# Fitting a minibinder to a hydrophobic patch with a charged rim

A surface that mixes greasy and charged side chains sets a binder two tasks: shielding the hydrophobic groups from water, and supplying partners for any charges it covers. The site considered here, on a ubiquitin-like protease family profile domain-containing protein from Mytilus galloprovincialis, posed both to a helical minibinder of 91 residues.

Target sequence: MRVRAGEEARQQRGYLEYDTDEDALPMSDAELEEALEGLPVDVRCAEELPADISHRPMTYVVNTDTCDGPGKHWVAFHFPSTGPAEFFDSLGRSPEYYHRRFRNVLIANGPQYRFSTTQVQPGSSDTCGLYCVHFVKMRYRNISMEDIVKDFSP

Starting binder: MAKKKKGKMTDEEAIKLVERLVEIFEEVVAEAAKKGKSIGAIIRPFFKIYQILKDRASSSNDPKAFKEGLKMFLKGYDEAEDIVAEFKKRQ

Co-folded model of the target and the binder:
């Protein structure tokens, strides 16, 4: 096995020469905050995800990188007023794939949690922040995570 | 730093591009609503338009029109969600 996480990220960007080039920038923290203004959402790096969720409903859009890093991938944690916590990942991976803290926060804040398992984002695009924006907006319109994920199918 | 910047685009050209992208999005939303499709079914064209506006804003000498276009586009997205969601509820 010659592929490592950093090299996987480069391979997932696959467009190579141009791409994406510098022009196809991922969403910044500020852009996410602006897009989600007015909703109970905080934008955080992985180490800022609170261990104890003190108020519901609440959502965190979380970069899987450390706060000092350049950023890797955006995911969403949703803690609804009632029912299990939810983890949304446009690439369909589990919380522990990215960071041990992610699973720990989910299990510390309820008897169970749910997570999305369908890859809805093309692996070669930098659109994960936009998928998170859509997930959060639809979730606060009371559309279930399962239906949100299903609706990405044409 | 601006090594990949193309050439200058006039303010008039930037405004026309933003207007054209908004028109395209409005047509996509209208078609989805007419067919009773969810906003999720049209989300990828929306993401492409957003990325075009963002790319132009980052590469423009005067990005004001593109930044305003991004704000207008995000607001139009919220309105589109309302329209499409209402049609979905009528299933």
């Amino acid at each position: 096995m010659r592929v490592r996480a950093g090299e996987e990220a480069r391979q997932q960007r696959g467009y190579l020469e141009y791409d994406t080039d510098e022009d196809a920038l991922p969403m910044s923290d500020a852009e996410l905050e602006e897009a989600l203004e007015g909703l109970p959402v905080d934008v955080r790096c992985a180490e800022e995800l609170p261990a104890d969720i003190s108020h519901r409903p609440m959502t965190y859009v979380v970069n899987t990188d450390t706060c000092d890093g350049p950023g890797k991938h955006w995911v969403a944690f949703h803690f609804p007023s009632t029912g299990p916590a939810e983890f949304f990942d446009s690439l369909g991976r589990s919380p522990e794939y990215y960071h041990r803290r992610f699973r720990n926060v989910l299990i510390a804040n309820g008897p169970q949690y749910r997570f999305s398992t369908t890859q809805v984002q093309p692996g070669s695009s930098d659109t994960c922040g936009l998928y998170c924006v859509h997930f959060v907006k639809m979730r606060y319109r009371n559309i279930s995570m399962e239906d949100i994920v299903k609706d990405f199918s044409p | 730093m601006a090594k990949k910047k193309k050439g200058k685009m006039t303010d008039e050209e930037a405004i026309k591009l933003v207007e054209r992208l908004v028109e395209i999005f409005e047509e996509v939303v209208a078609e989805a609503a007419k067919k009773g499709k969810s906003i999720g079914a049209i989300i990828r064209p929306f993401f492409k338009i957003y990325q075009i506006l963002k790319d132009r804003a980052s590469s423009s000498n005067d990005p004001k029109a593109f930044k305003e276009g991004l704000k207008m586009f995000l607001k139009g997205y919220d309105e589109a969600e309302d329209i499409v969601a209402e049609f979905k509820k009528r299933q």

However plausible, all structures and binding effects here were predicted, not measured. Replaced residues always belong to the binder, and the partners they touch belong to the target.

## Trial 1

The replacements were isoleucine 39 to valine in helix 2 and aspartate 82 to leucine in helix 3. Ile39 had rested against Met138, and Asp82 had formed a salt bridge with Arg141. Weaker binding was computed for the pair.

The binder shifted, with Val39 meeting His134 and Leu82 lying against Arg141. Leucine cannot balance arginine's charge, a possible cost, although neither replacement was tested alone.

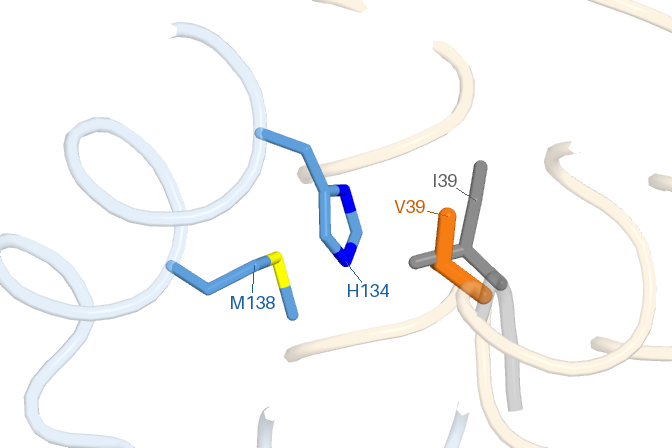
Isoleucine 39 to valine near target His134 and Met138, with the old side chain gray, the new one orange and target residues blue. Throughout, dashed lines are the polar contacts of just the one model drawn; a bond that most other predictions lack is treated as absent in the text.

## Trial 2

Helix 3 received tyrosine 77 to arginine, aspartate 78 to glutamate and aspartate 82 to valine. Tyr77 had hydrogen-bonded to His134 and leaned on Lys137, while Asp78 and Asp82 had paired with Lys137 and Arg141, respectively. Binding was expected to decrease relative to the starting design.

The variant could not be placed reliably. Making this face more positive may have mismatched it with the target's basic residues.

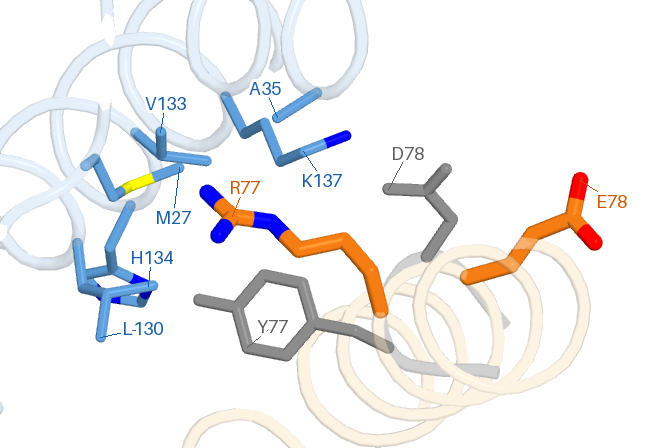
Tyrosine 77 to arginine and aspartate 78 to glutamate, overlaid on the earlier pose near target His134 and Lys137.

## Trial 3

Aspartate 55 to phenylalanine, in helix 2, accompanied aspartate 82 to glutamine. Asp55 had no lasting partner, whereas Asp82 had paired with Arg141. Together they shifted predicted binding unfavorably.

The binder's position was uncertain. Loss of the Arg141 salt bridge was again a plausible but unproven cause.

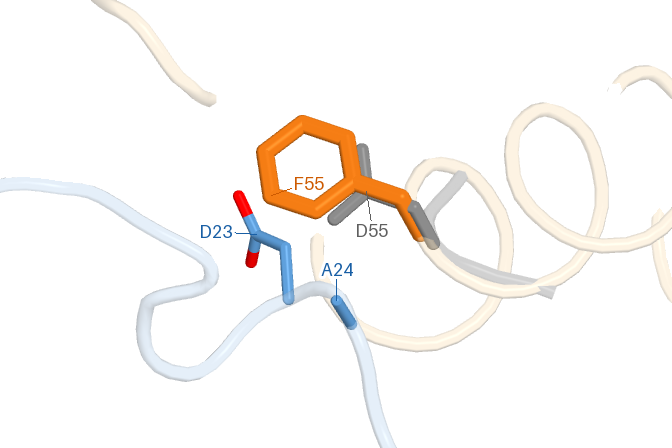
Aspartate 55 to phenylalanine, overlaid on the earlier pose near target Asp23 and Ala24.

## Trial 4

Tyrosine 77 to serine changed only the residue touching His134 and Lys137. The computation gave much weaker binding.

No dependable complex emerged. Serine retains a hydroxyl, but probably lacked both the reach to His134 and the ring's broad surface against Lys137.

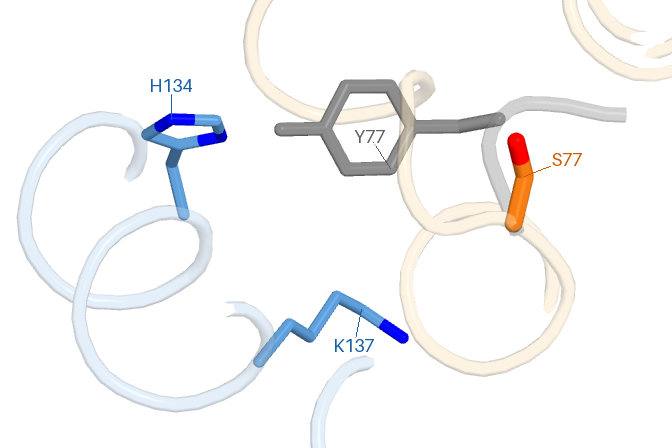
Tyrosine 77 to serine, overlaid on the earlier pose near target His134 and Lys137.

## Trial 5

Glutamine 51 to phenylalanine altered a helix 2 residue that had only grazed Asp126 and Thr127. Binding was expected to increase greatly, and this variant became the best design so far.

The binder settled differently, bringing its Ile39 against the target's His134. Phe51 itself held no consistent contact, so its direct interactions did not explain the gain.

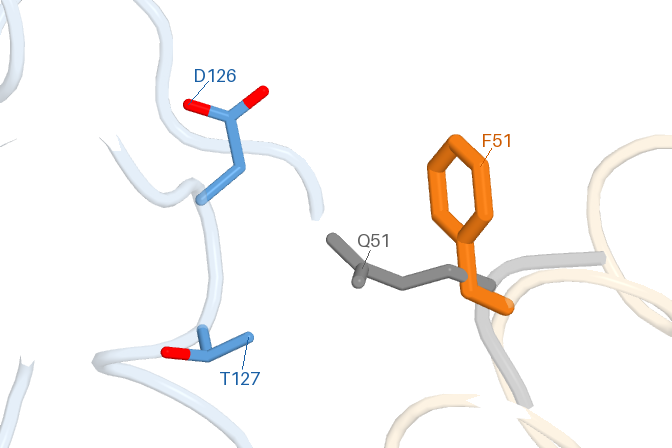
Glutamine 51 to phenylalanine near target Asp126 and Thr127.

## Trial 6

This trial combined lysine 54 to methionine, tyrosine 77 to glutamine and aspartate 82 to glutamine. Lys54, in helix 2, had paired with Glu31 and hydrogen-bonded to the Pro26 backbone; Tyr77 had touched His134 and Lys137, and Asp82 had paired with Arg141. Placed in the best design so far, they shifted predicted binding sharply downward.

The new contacts were unresolved. Removing two salt bridges and an aromatic ring probably loosened both helices' hold.

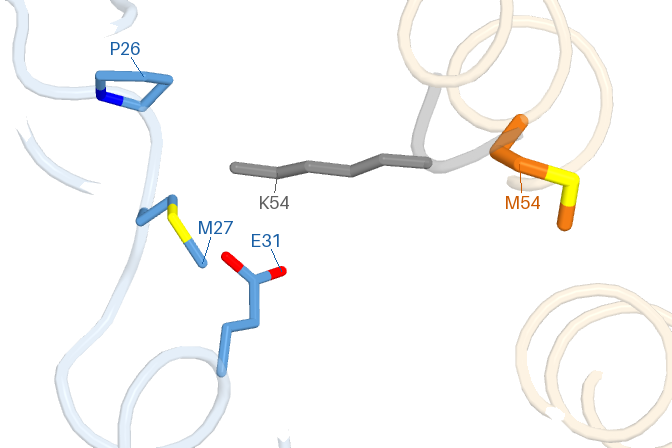
Lysine 54 to methionine, overlaid on the earlier pose near target Pro26 and Glu31.

## Trial 7

The replacements were isoleucine 43 to tyrosine and phenylalanine 47 to leucine in helix 2, with leucine 74 to methionine in helix 3. Ile43 had touched His134 and Phe152; Phe47 had covered Thr127, Leu130 and Tyr131; Leu74 had met Glu34 and Ala35. Far weaker binding was computed.

No trustworthy arrangement was found. The new residues were still largely hydrophobic, suggesting that shape mattered as well as greasiness.

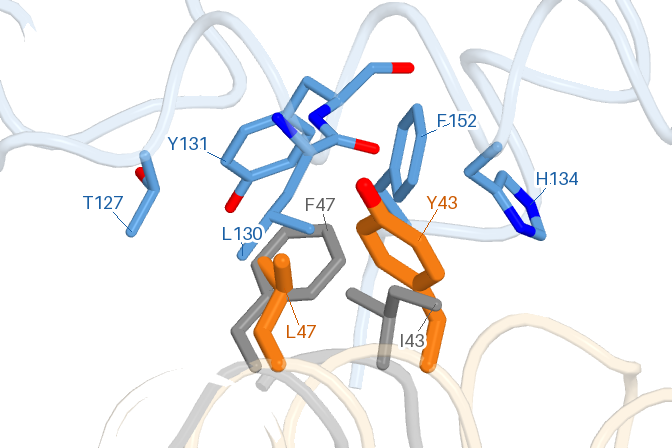
Isoleucine 43 to tyrosine and phenylalanine 47 to leucine, overlaid on the earlier pose near target Leu130, Tyr131 and Phe152.

## Trial 8

Serine 38 to arginine, in the loop before helix 2, accompanied isoleucine 43 to leucine. Ser38 had hydrogen-bonded to Asp151, and Ile43 had nestled against His134 and Phe152. Binding was expected to fall far below that of the best design so far.

The docking was uncertain. Arginine may have been too bulky despite its complementary charge, or leucine's different branching may have fitted poorly.

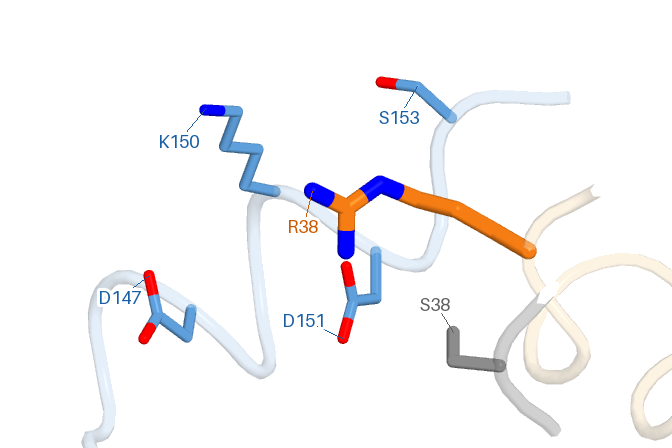
Serine 38 to arginine, overlaid on the earlier pose near target Lys150 and Asp151.

## Trial 9

Arginine 44 to histidine changed a helix 2 residue that, in the best design so far, only brushed Tyr131. It shifted predicted binding very unfavorably.

The variant had no reliable placement, and so faint a contact did not explain the loss. In the starting model, however, Arg44 had hydrogen-bonded to Tyr131 and the backbones of Val120 and Phe152, suggesting a larger role.

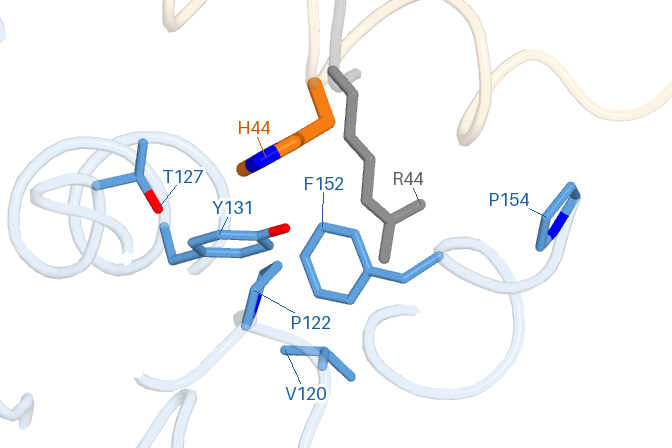
Arginine 44 to histidine, overlaid on the earlier pose near target Val120, Tyr131 and Phe152.

## Trial 10

Arginine 44 to asparagine came with lysine 54 to arginine and asparagine 61 to aspartate. Arg44 had grazed Tyr131, Lys54 had engaged Pro26 and Glu31, and Asn61, in a loop, had no regular partner. Computed binding was much weaker.

The complex remained ill defined. Given trial 9, losing Arg44 might alone have sufficed.

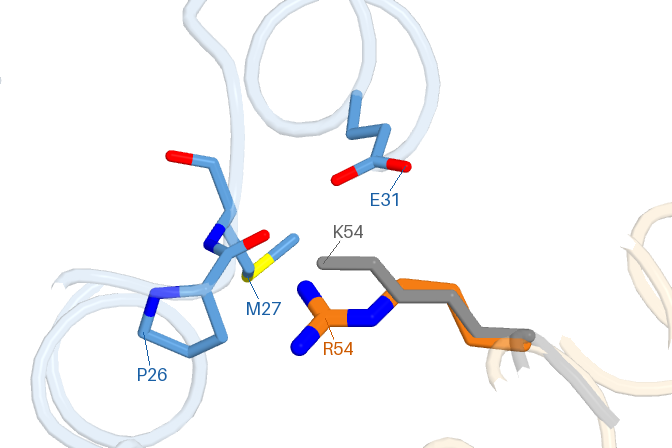
Lysine 54 to arginine, overlaid on the earlier pose near target Pro26 and Glu31.

## Trial 11

Helix 2 received arginine 44 to lysine and tyrosine 50 to phenylalanine. Arg44 had lightly touched Tyr131, and Tyr50 had lain against Met27 and Leu130. Binding was expected to decrease steeply.

No firm contacts could be assigned. Charge and aromaticity were preserved, pointing to arginine's guanidinium group, tyrosine's hydroxyl or both.

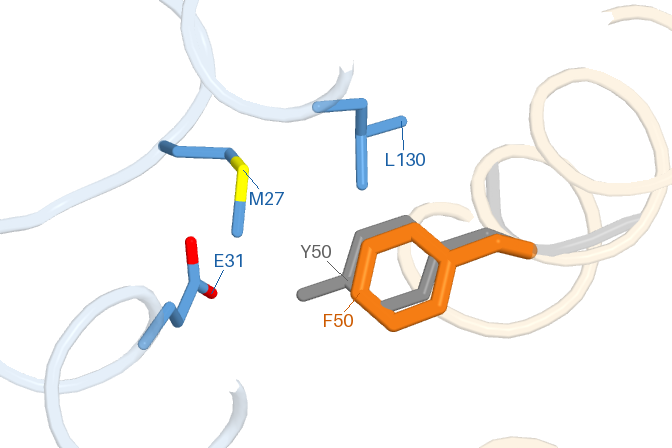
Tyrosine 50 to phenylalanine, overlaid on the earlier pose near target Met27, Glu31 and Leu130.

## Trial 12

Phenylalanine 47 to lysine and tyrosine 50 to leucine replaced rings that together had covered Met27, Thr127, Leu130 and Tyr131. The pair moved predicted binding far in the unfavorable direction.

The binder's orientation was unresolved. Burying a charge against hydrophobic groups is costly and may have compounded the loss of aromatic packing.

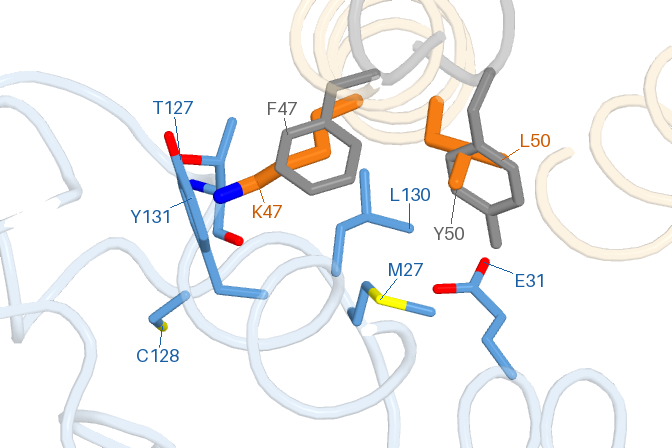
Phenylalanine 47 to lysine and tyrosine 50 to leucine, overlaid on the earlier pose near target Met27, Leu130 and Tyr131.

## Trial 13

Arginine 44 to lysine, at the position skimming Tyr131, was made alone. Much weaker binding was computed.

Lys44 also skimmed Tyr131, but the binder moved: its Ser38 and Ala41 lost their hydrogen bonds to the target's Asp151, which its Ile39 now touched. Positive charge apparently could not substitute for arginine's flat array of hydrogen-bond donors.

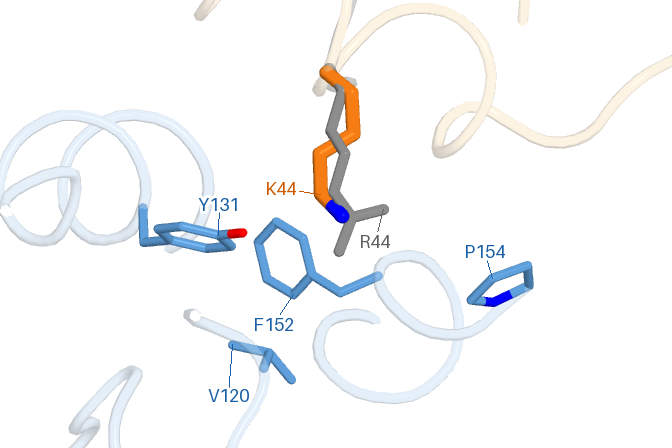
Arginine 44 to lysine near target Val120, Tyr131 and Phe152.

## Trial 14

This trial combined isoleucine 39 to proline, leucine 74 to tryptophan and phenylalanine 87 to histidine. Ile39 had touched His134, Leu74 had met Glu34 and Ala35, and Phe87, in helix 3, had no stable partner. Binding was expected to increase, and all three were carried forward.

Trp74 spread across Ala35, Leu130, Val133 and Lys137, while Pro39 and His87 made no lasting contact. In the shifted binder, Arg44 gained a hydrogen bond to Tyr131, and Glu81 took over from Tyr77 in bonding to His134. The broad indole plausibly covered more hydrophobic surface, though its contribution was not isolated.

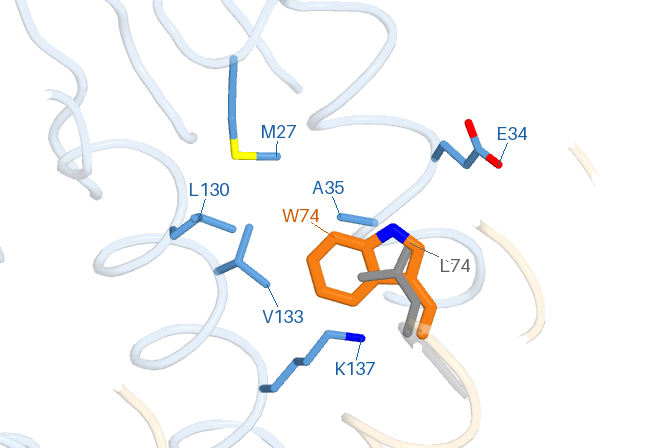
Leucine 74 to tryptophan near target Ala35, Leu130, Val133 and Lys137.

## Trial 15

Valine 28 to alanine in helix 1 accompanied lysine 88 to arginine in helix 3. Val28 had no persistent partner; Lys88 had touched Ile143, hydrogen-bonded to the Asp147 backbone and paired with Asp151. They shifted predicted binding favorably, and both were kept.

Arg88 formed salt bridges with both Asp147 and Asp151, while Ala28 remained unengaged and the binder's Trp74 left Leu130. The added charge pairing may have helped, but an effect of Ala28 on the fold could not be excluded.

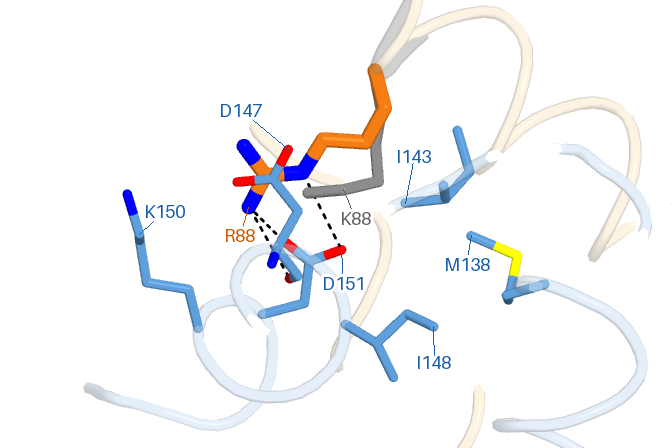
Lysine 88 to arginine near target Ile143, Asp147 and Asp151.

## Trial 16

The replacements were alanine 14 to leucine, serine 38 to proline and lysine 54 to arginine. Ala14, in helix 1, had no regular partner; Ser38 had hydrogen-bonded to Asp151; Lys54 had engaged Glu31 and the Leu25 and Pro26 backbones. Computed binding was weaker.

Leu14 remained unengaged. Arg54 kept the salt bridge but lost both backbone bonds, and Pro38 merely rested on Asp151. These losses may have outweighed a new backbone bond from the binder's Gly40 to Asp151.

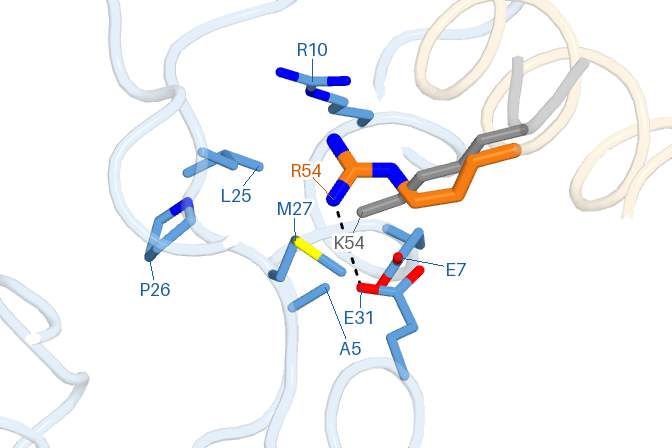
Lysine 54 to arginine near target Leu25, Pro26 and Glu31, with the old binder overlaid on the new pose.

## Trial 17

Arginine 44 to histidine was repeated, now that Arg44 hydrogen-bonded to Tyr131 and the Val120 backbone and lay against Phe152. Binding was expected to decrease greatly.

His44 only rested on Tyr131, probably being too short to reproduce those bonds. Contacts gained elsewhere apparently did not compensate.

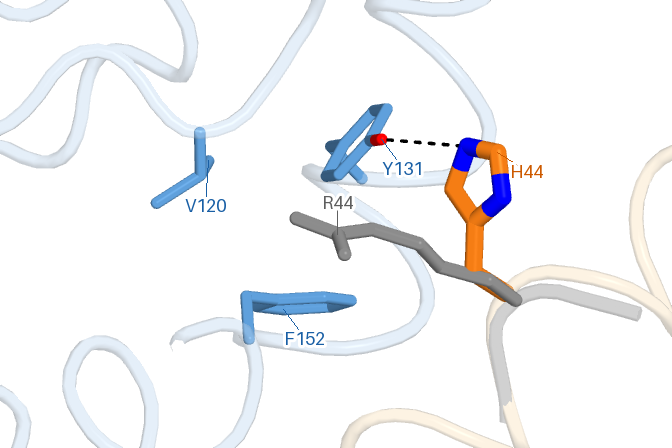
Arginine 44 to histidine near target Val120, Tyr131 and Phe152.

## The resulting design

The best design overall came from trial 15 and was predicted to bind far better than the start. It carried Ala28, Pro39, Phe51, Trp74, His87 and Arg88.

Final binder: MAKKKKGKMTDEEAIKLVERLVEIFEEAVAEAAKKGKSPGAIIRPFFKIYFILKDRASSSNDPKAFKEGLKMFWKGYDEAEDIVAEHRKRQ

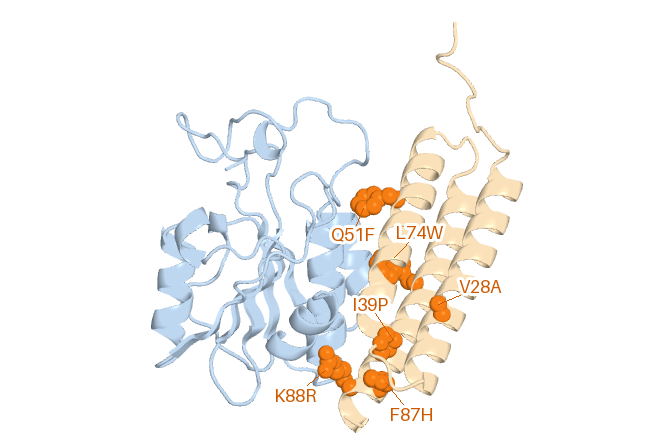
The final complex, with the target pale blue, the binder pale orange and side chains differing from the start as orange spheres.

## What this target wants

On binder helix 2, single replacements showed that the predictions favored arginine at 44 and phenylalanine at 51, which in the final model lay against the target's Thr127 and Leu130. The binder's Ile43, Phe47 and Tyr50 covered the hydrophobic center, flanked by hydrogen bonds from Ser38 and Lys54, although these five were tested only in combinations.

On helix 3, the predictions favored tyrosine at 77 and, with less direct evidence, tryptophan at 74. The favored design also matched the charged rim: binder Asp78 and Asp82 faced target Lys137 and Arg141, and binder Arg88 faced target Asp147 and Asp151.

The predictions argued against replacing Arg44, even with lysine, and against shrinking Tyr77. More tentatively, they disfavored putting charge at position 47, reshaping the central hydrophobic residues or removing the acid at 82.